Student: The target is a bacterial putative pre-16S rRNA nuclease.

Target sequence: MIKYLGIDYGLAHIGLATSEHTLATPLPSLYNDSTVFLRLTSIVREQGITHIVCGIPEGTLAPKVIQFAEELESIAGLKVVLTPETLSSQEAKHKLHEARASLAKKKNDHAYAACLILEDYLELNNVVY

Starting minibinder: HLSEEEREQKVYDVLLEQSMKAERASKKGPGAHMRQLRKSLREIDKAAEKYGISPRQHPRLMNEAAAEARKRVREEKKATGEPITEVDQ

This is the structural model for those sequences.
Amino acid sequence: MIKYLGIDYGLAHIGLATSEHTLATPLPSLYNDSTVFLRLTSIVREQGITHIVCGIPEGTLAPKVIQFAEELESIAGLKVVLTPETLSSQEAKHKLHEARASLAKKKNDHAYAACLILEDYLELNNVVY
Amino acid sequence: HLSEEEREQKVYDVLLEQSMKAERASKKGPGAHMRQLRKSLREIDKAAEKYGISPRQHPRLMNEAAAEARKRVREEKKATGEPITEVDQ
């Protein structure tokens, strides 16, 4: 019954991933335009999403991510948990090592970033089925 | 009673209309944009329920309508005589 949506917010593109357990599956990224909240709501319903996790970077993008999360909560009616993109050194090293072959070749692929964000969140918060 | 194709077209027409409203409202500021998005979501929900379009079909139709809405609103802007001064491209 629990299904997560992981979000990597970008000014031009929004990366998406889903997970029911521990491993995330990428979804097609969205253009960050005026209809993005309608498109996200459509995906939330189609995928049966119950929980949303969004990465928040340090720096000047953070206020935009906070505003995005608040607006998404308002439209979709689901809480959006903001998770720091900087994770513990042990977990970050582990994830980079495991994902290196597939993700290092996709520098502009927001979907794989969303997968990392979601997987790191689920592991750090001990989500177990 | 309507065929599945006719139901899809009815829902698509609503999605397109609401996407265009959202695009226009985005130019009026965040408050107007969010108010329009809430109204648009209600209209979209009513149409999807009325015509019985499955959740699986909804994201495809939404993506198609959003892309077409961007195109039409951009073309409306050109047609209203807001010229782009092109001196450096």

Tutor: Every structure and outcome here is predicted by computation, not measured.

Student: What happens in the first trial, with the binder's serine 40 to arginine and arginine 70 to phenylalanine?

Tutor: The predicted effect is negative. Ser40 lay against target Leu38, and Arg70 formed a salt bridge with target Asp33. The binder now sits differently, with Arg40 pairing with target Glu119 and Phe70 against target His21 and Thr22. Neither swap can be blamed alone. The starting design remains our template, the best so far.

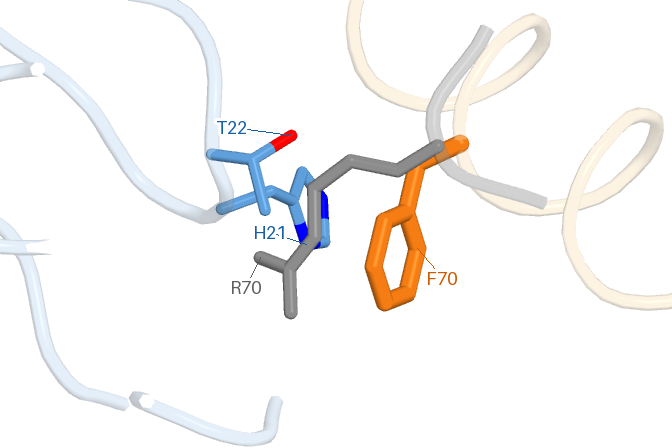
Arginine 70 to phenylalanine near target His21 and Thr22, with the old binder overlaid on the new pose, the old side chain gray, the new orange and target residues blue. The close-ups each come from a single predicted structure, whose polar contacts are dashed; the discussion ignores those that don't recur across predictions.

Student: And histidine 33 to glutamate?

Tutor: That has a strongly negative predicted effect. His33, in the binder's second helix, rests on target Ser34 and hydrogen-bonds to its backbone. With glutamate, no reliable binding arrangement emerges, perhaps because it cannot donate that bond.

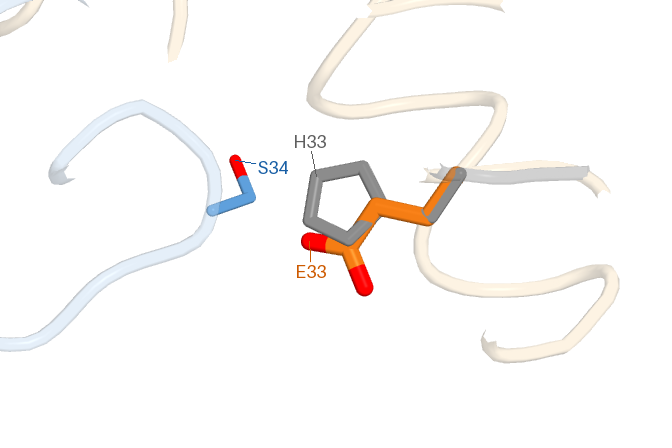
Histidine 33 to glutamate near target Ser34, overlaid on the template's pose.

Student: What about glutamine 18 to lysine, in the first helix?

Tutor: The predicted effect is sharply negative. Gln18 only grazes target Leu38, and lysine finds no stable partner. Elsewhere, binder Leu41 reaches target Ile75, but binder His33, Ile44 and Met62 lose contacts. The local contacts don't explain that disruption.

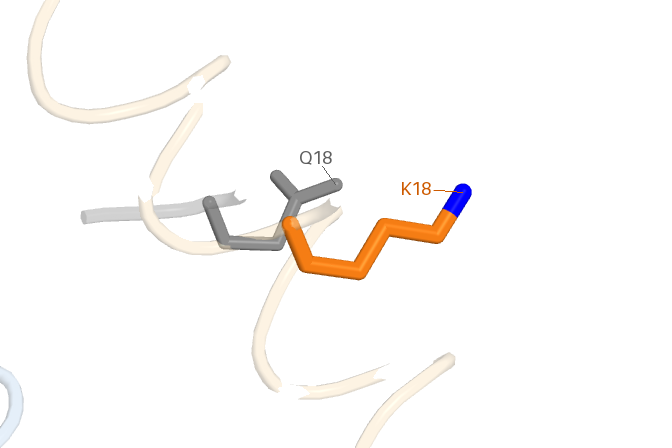
Glutamine 18 to lysine, with no target residue close enough to draw.

Student: Suppose we combine arginine 38 to isoleucine with proline 59 to valine?

Tutor: Together their predicted effect is strongly negative. Arg38 hydrogen-bonded to target Ser74, while Pro59, in the third helix, leaned on target Glu46. The variant cannot be placed with confidence, and either swap could be responsible.

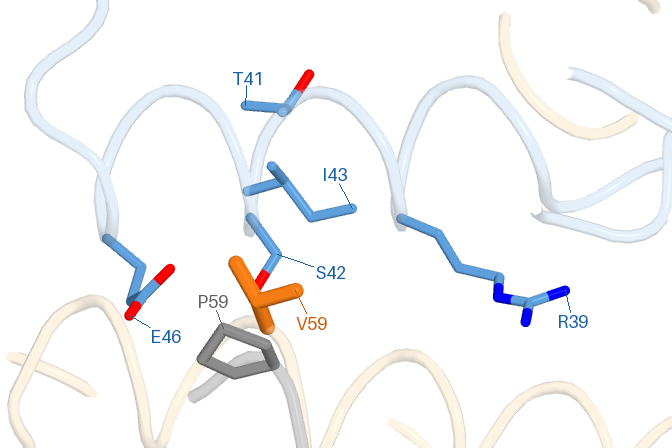
Proline 59 to valine near target Ser42, Ile43 and Glu46, overlaid on the template's pose.

Student: How does asparagine 63 to tryptophan fare?

Tutor: A large negative effect is predicted. Asn63 hydrogen-bonded to target Arg39, and with tryptophan the binder's position becomes uncertain. The rigid double ring may be too bulky here.

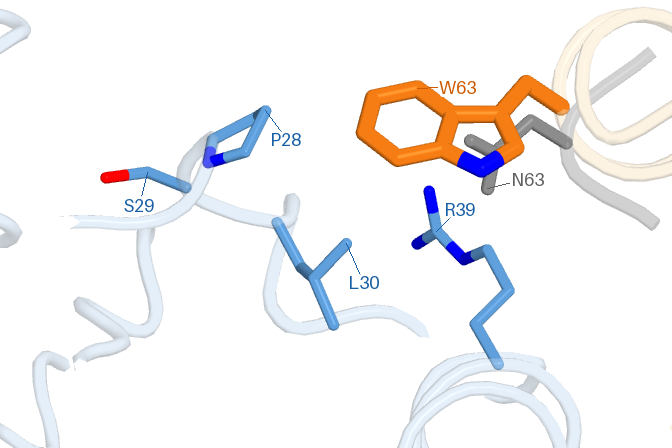
Asparagine 63 to tryptophan near target Leu30 and Arg39.

Student: And glutamate 23 to alanine?

Tutor: The predicted effect is neutral. Glu23, in the first helix, hydrogen-bonds to target Ser34, which alanine hardly reaches. That bond seems dispensable, and the template stays.

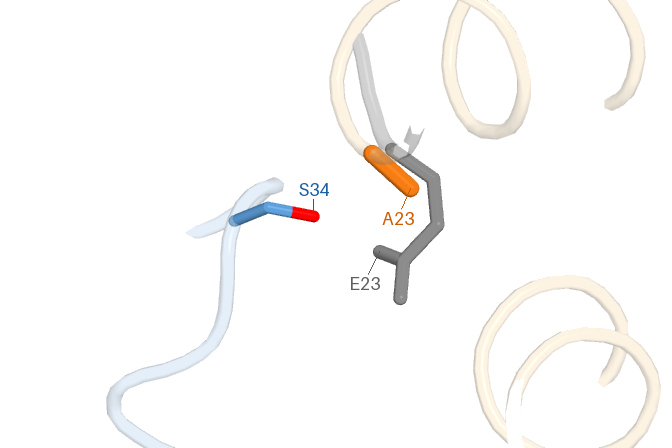
Glutamate 23 to alanine near target Ser34.

Student: What comes of alanine 22 to leucine with leucine 37 to glutamate?

Tutor: The pair's predicted effect is heavily negative. Leu22 rests on target Thr35 and Leu38, where alanine made little contact. Leu37 covered target Phe37 and Leu38, whereas Glu37 lies against target Phe37 and Ile75, near the like-charged Glu71. Binder Met34, Ile44 and His58 also lose contacts. A charge on this greasy patch is a plausible cause, though the swaps aren't separated.

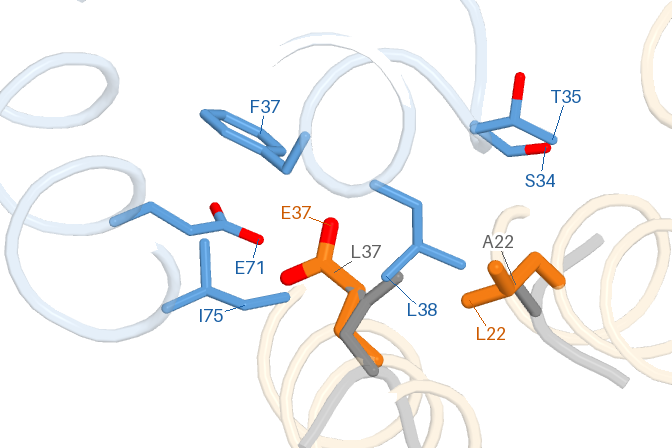
Leucine 37 to glutamate and alanine 22 to leucine near target Thr35, Phe37, Leu38 and Glu71.

Student: What about proline 59 to tryptophan?

Tutor: Here the predicted effect is positive. Proline touched only target Glu46. Trp59 keeps that contact, adds target Ile43 and makes a backbone hydrogen bond with target Ser42, while binder Pro55 also reaches Glu46. Fuller contact along this target helix probably helps. This becomes the template.

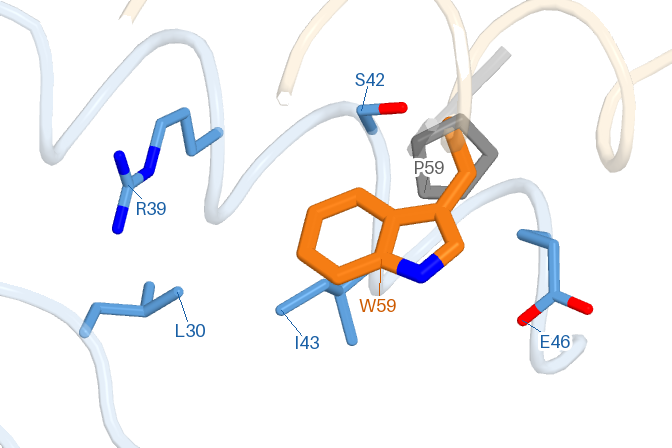
Proline 59 to tryptophan near target Ser42, Ile43 and Glu46.

Student: And asparagine 63 to methionine?

Tutor: Its predicted effect is neutral. In this template Asn63 only brushes target Arg39, while methionine nestles against target Leu30, Arg39 and Ile43. A flexible chain apparently fits where tryptophan does not, but brings no clear gain, so asparagine stays.

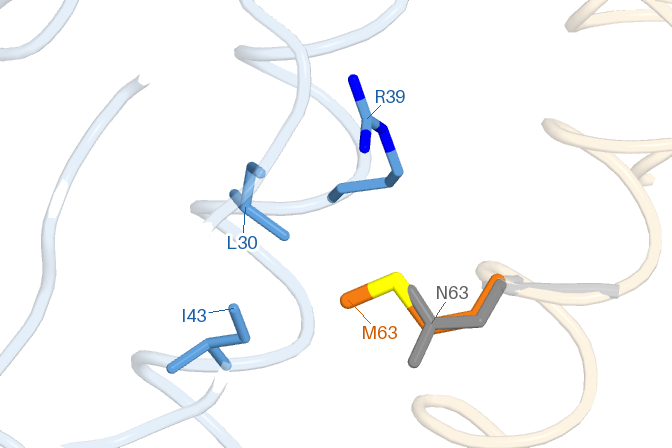
Asparagine 63 to methionine near target Leu30, Arg39 and Ile43.

Student: What does arginine 38 to methionine do?

Tutor: The predicted effect is severely negative. Methionine is long but uncharged, and a poor replacement in the hydrogen bond to target Ser74. No dependable pose remains. As with the pair containing isoleucine here, this suggests arginine's polar tip matters.

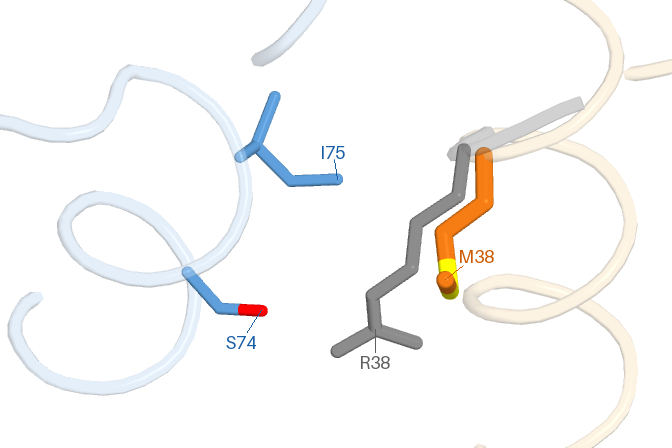
Arginine 38 to methionine near target Ser74 and Ile75, overlaid on the template's pose.

Student: How about glutamate 23 to tryptophan?

Tutor: A positive effect is predicted. The hydrogen bond to target Ser34 gives way to a glancing contact, but the binder's tail loop engages: Glu86 and Val87 settle on target Ala12, and Glu86 hydrogen-bonds to target His13. Since alanine here changed little, the ring may help indirectly. Trp23 joins the template.

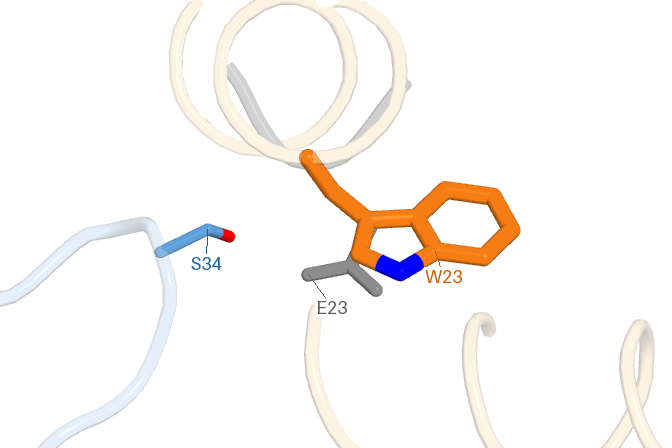
Glutamate 23 to tryptophan near target Ser34.

Student: And tryptophan 59 to asparagine together with asparagine 63 to methionine?

Tutor: Their predicted effect is positive, and both enter the template. Asn59 gives up target Ile43, keeps Glu46, and touches and hydrogen-bonds to Ser42, against which binder His58 no longer packs. Met63 trades a hydrogen bond to target Arg39 for packing on Leu30, Arg39 and Ile43. Methionine alone was neutral earlier, so the smaller neighbor may complement it, but Asn59 is untested alone.

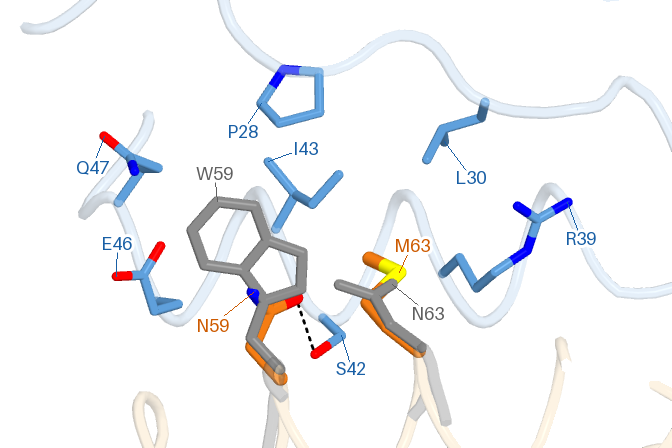
Tryptophan 59 to asparagine and asparagine 63 to methionine near target Leu30, Arg39, Ser42, Ile43 and Glu46.

Student: What happens with methionine 62 to lysine?

Tutor: The predicted effect is strongly negative. Met62, in the third helix, lies across target Leu38, Arg39 and Ser42. Lysine leaves the binder without a convincing placement, probably because it puts a positive charge into a packed site beside an arginine.

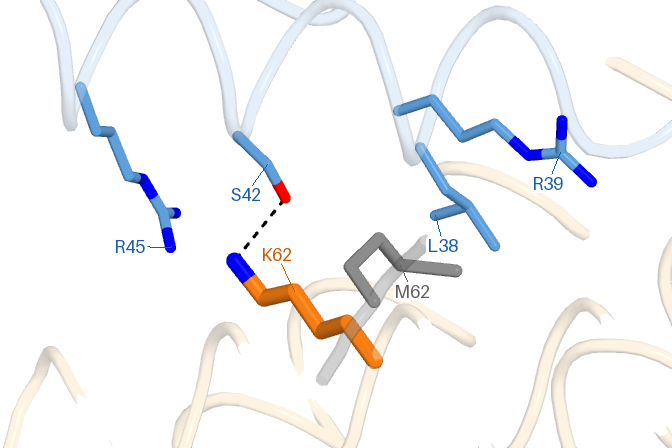
Methionine 62 to lysine near target Leu38, Arg39 and Ser42.

Student: And leucine 41 to methionine?

Tutor: That is predicted to be neutral. Leu41 touches target Thr41. Methionine adds target Leu38 and Ile75, and binder Leu37 reaches Ile75 too. Either hydrophobic chain seems adequate, so leucine stays.

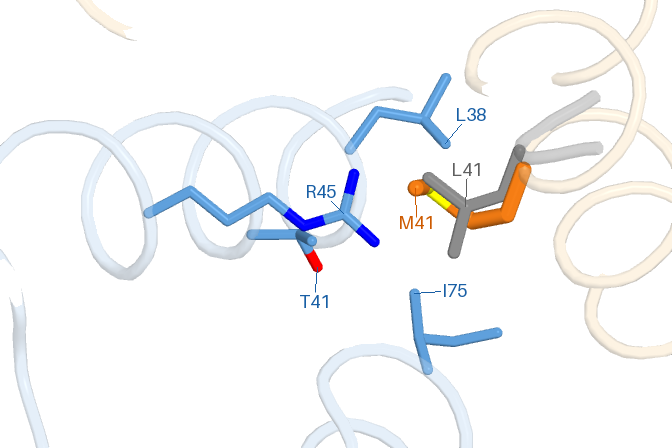
Leucine 41 to methionine near target Leu38, Thr41 and Ile75.

Student: What about arginine 70 to glutamate?

Tutor: The predicted effect is about nil. Arg70 rests on target Tyr31 and pairs with Asp33, though close to the target's like-charged Arg39. Glutamate only skims Asp33. The binder's tail lets go of target Ala12 and His13, while binder Trp23 gains target Asp33 and Ser34, and binder Ser26 bonds to Ser34. Gains may offset losses, and arginine stays.

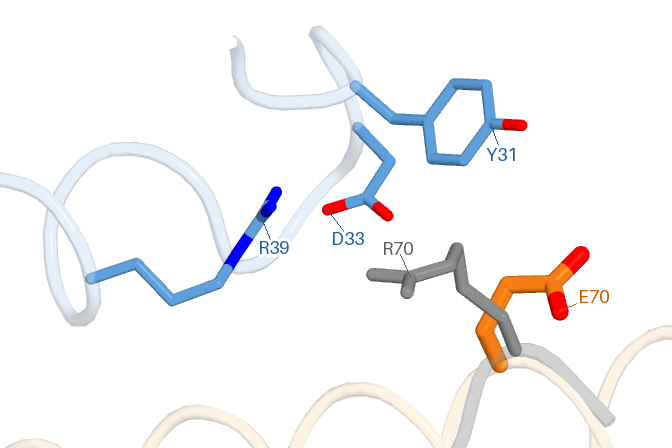
Arginine 70 to glutamate near target Tyr31, Asp33 and Arg39.

Student: And histidine 58 to asparagine?

Tutor: Little changes in the prediction. His58's hydrogen bond to target Ser42 fades to a faint contact, and binder Pro55 leaves target Glu46. Neither seems essential, and the template is unchanged.

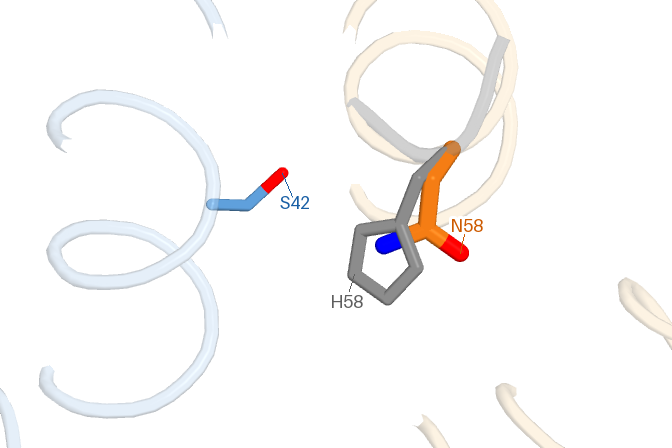
Histidine 58 to asparagine near target Ser42.

Student: How does valine 87 to isoleucine fare?

Tutor: The predicted effect is neutral. Both side chains, in the tail loop, rest on target Ala12, Asn32 and Asp33. The extra carbon finds no new partner, so valine stays.

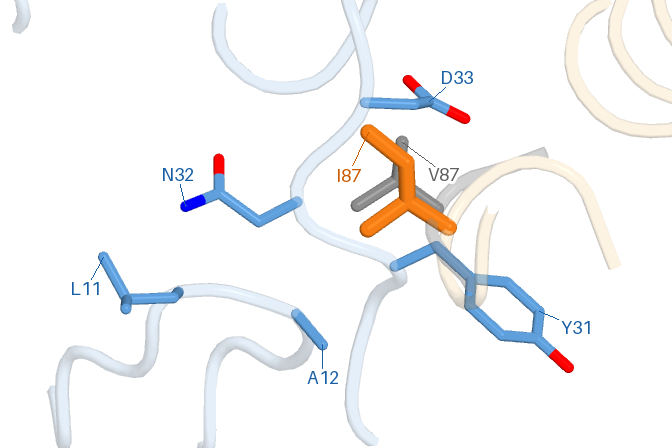
Valine 87 to isoleucine near target Ala12, Asn32 and Asp33.

Student: Which design is best overall?

Tutor: The template carrying Trp23, Asn59 and Met63. Its predicted binding is far better than the start's, with a confidently modelled interface.

Best design: HLSEEEREQKVYDVLLEQSMKAWRASKKGPGAHMRQLRKSLREIDKAAEKYGISPRQHNRLMMEAAAEARKRVREEKKATGEPITEVDQ

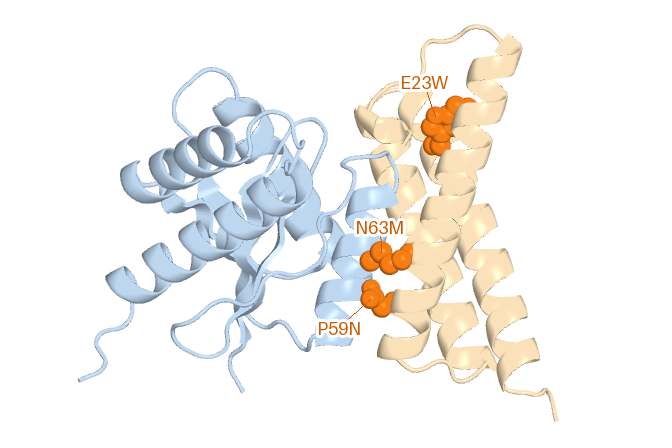
The whole final complex, target pale blue and binder pale orange, with side chains that differ from the start as orange spheres.

Student: So what does this target want from a binder?

Tutor: The predictions favor hydrophobic cover over target Phe37, Leu38, Thr41 and Ile75, supplied by binder Met34, Leu37, Leu41, Ile44 and Met62. Around that they favor hydrogen-bond donors, with binder His33 at target Ser34 and binder Arg38 at target Ser74. Binder Asp45 also pairs with target Arg45, though no trial tests it.

They also favor a small polar residue at binder position 59, facing target Ser42, combined with a flexible hydrophobic one at 63, facing target Leu30 and Ile43. Tryptophan at binder position 23 helps, perhaps by bringing the tail to target Ala12 and His13. Binder positions 41, 58, 70 and 87 each tolerate the single swap tried.

The predictions disfavor losing the binder's His33 or Arg38, tryptophan at 63, lysine at 18 or 62, and probably an acid at 37. Extra contacts alone do not ensure stronger predicted binding.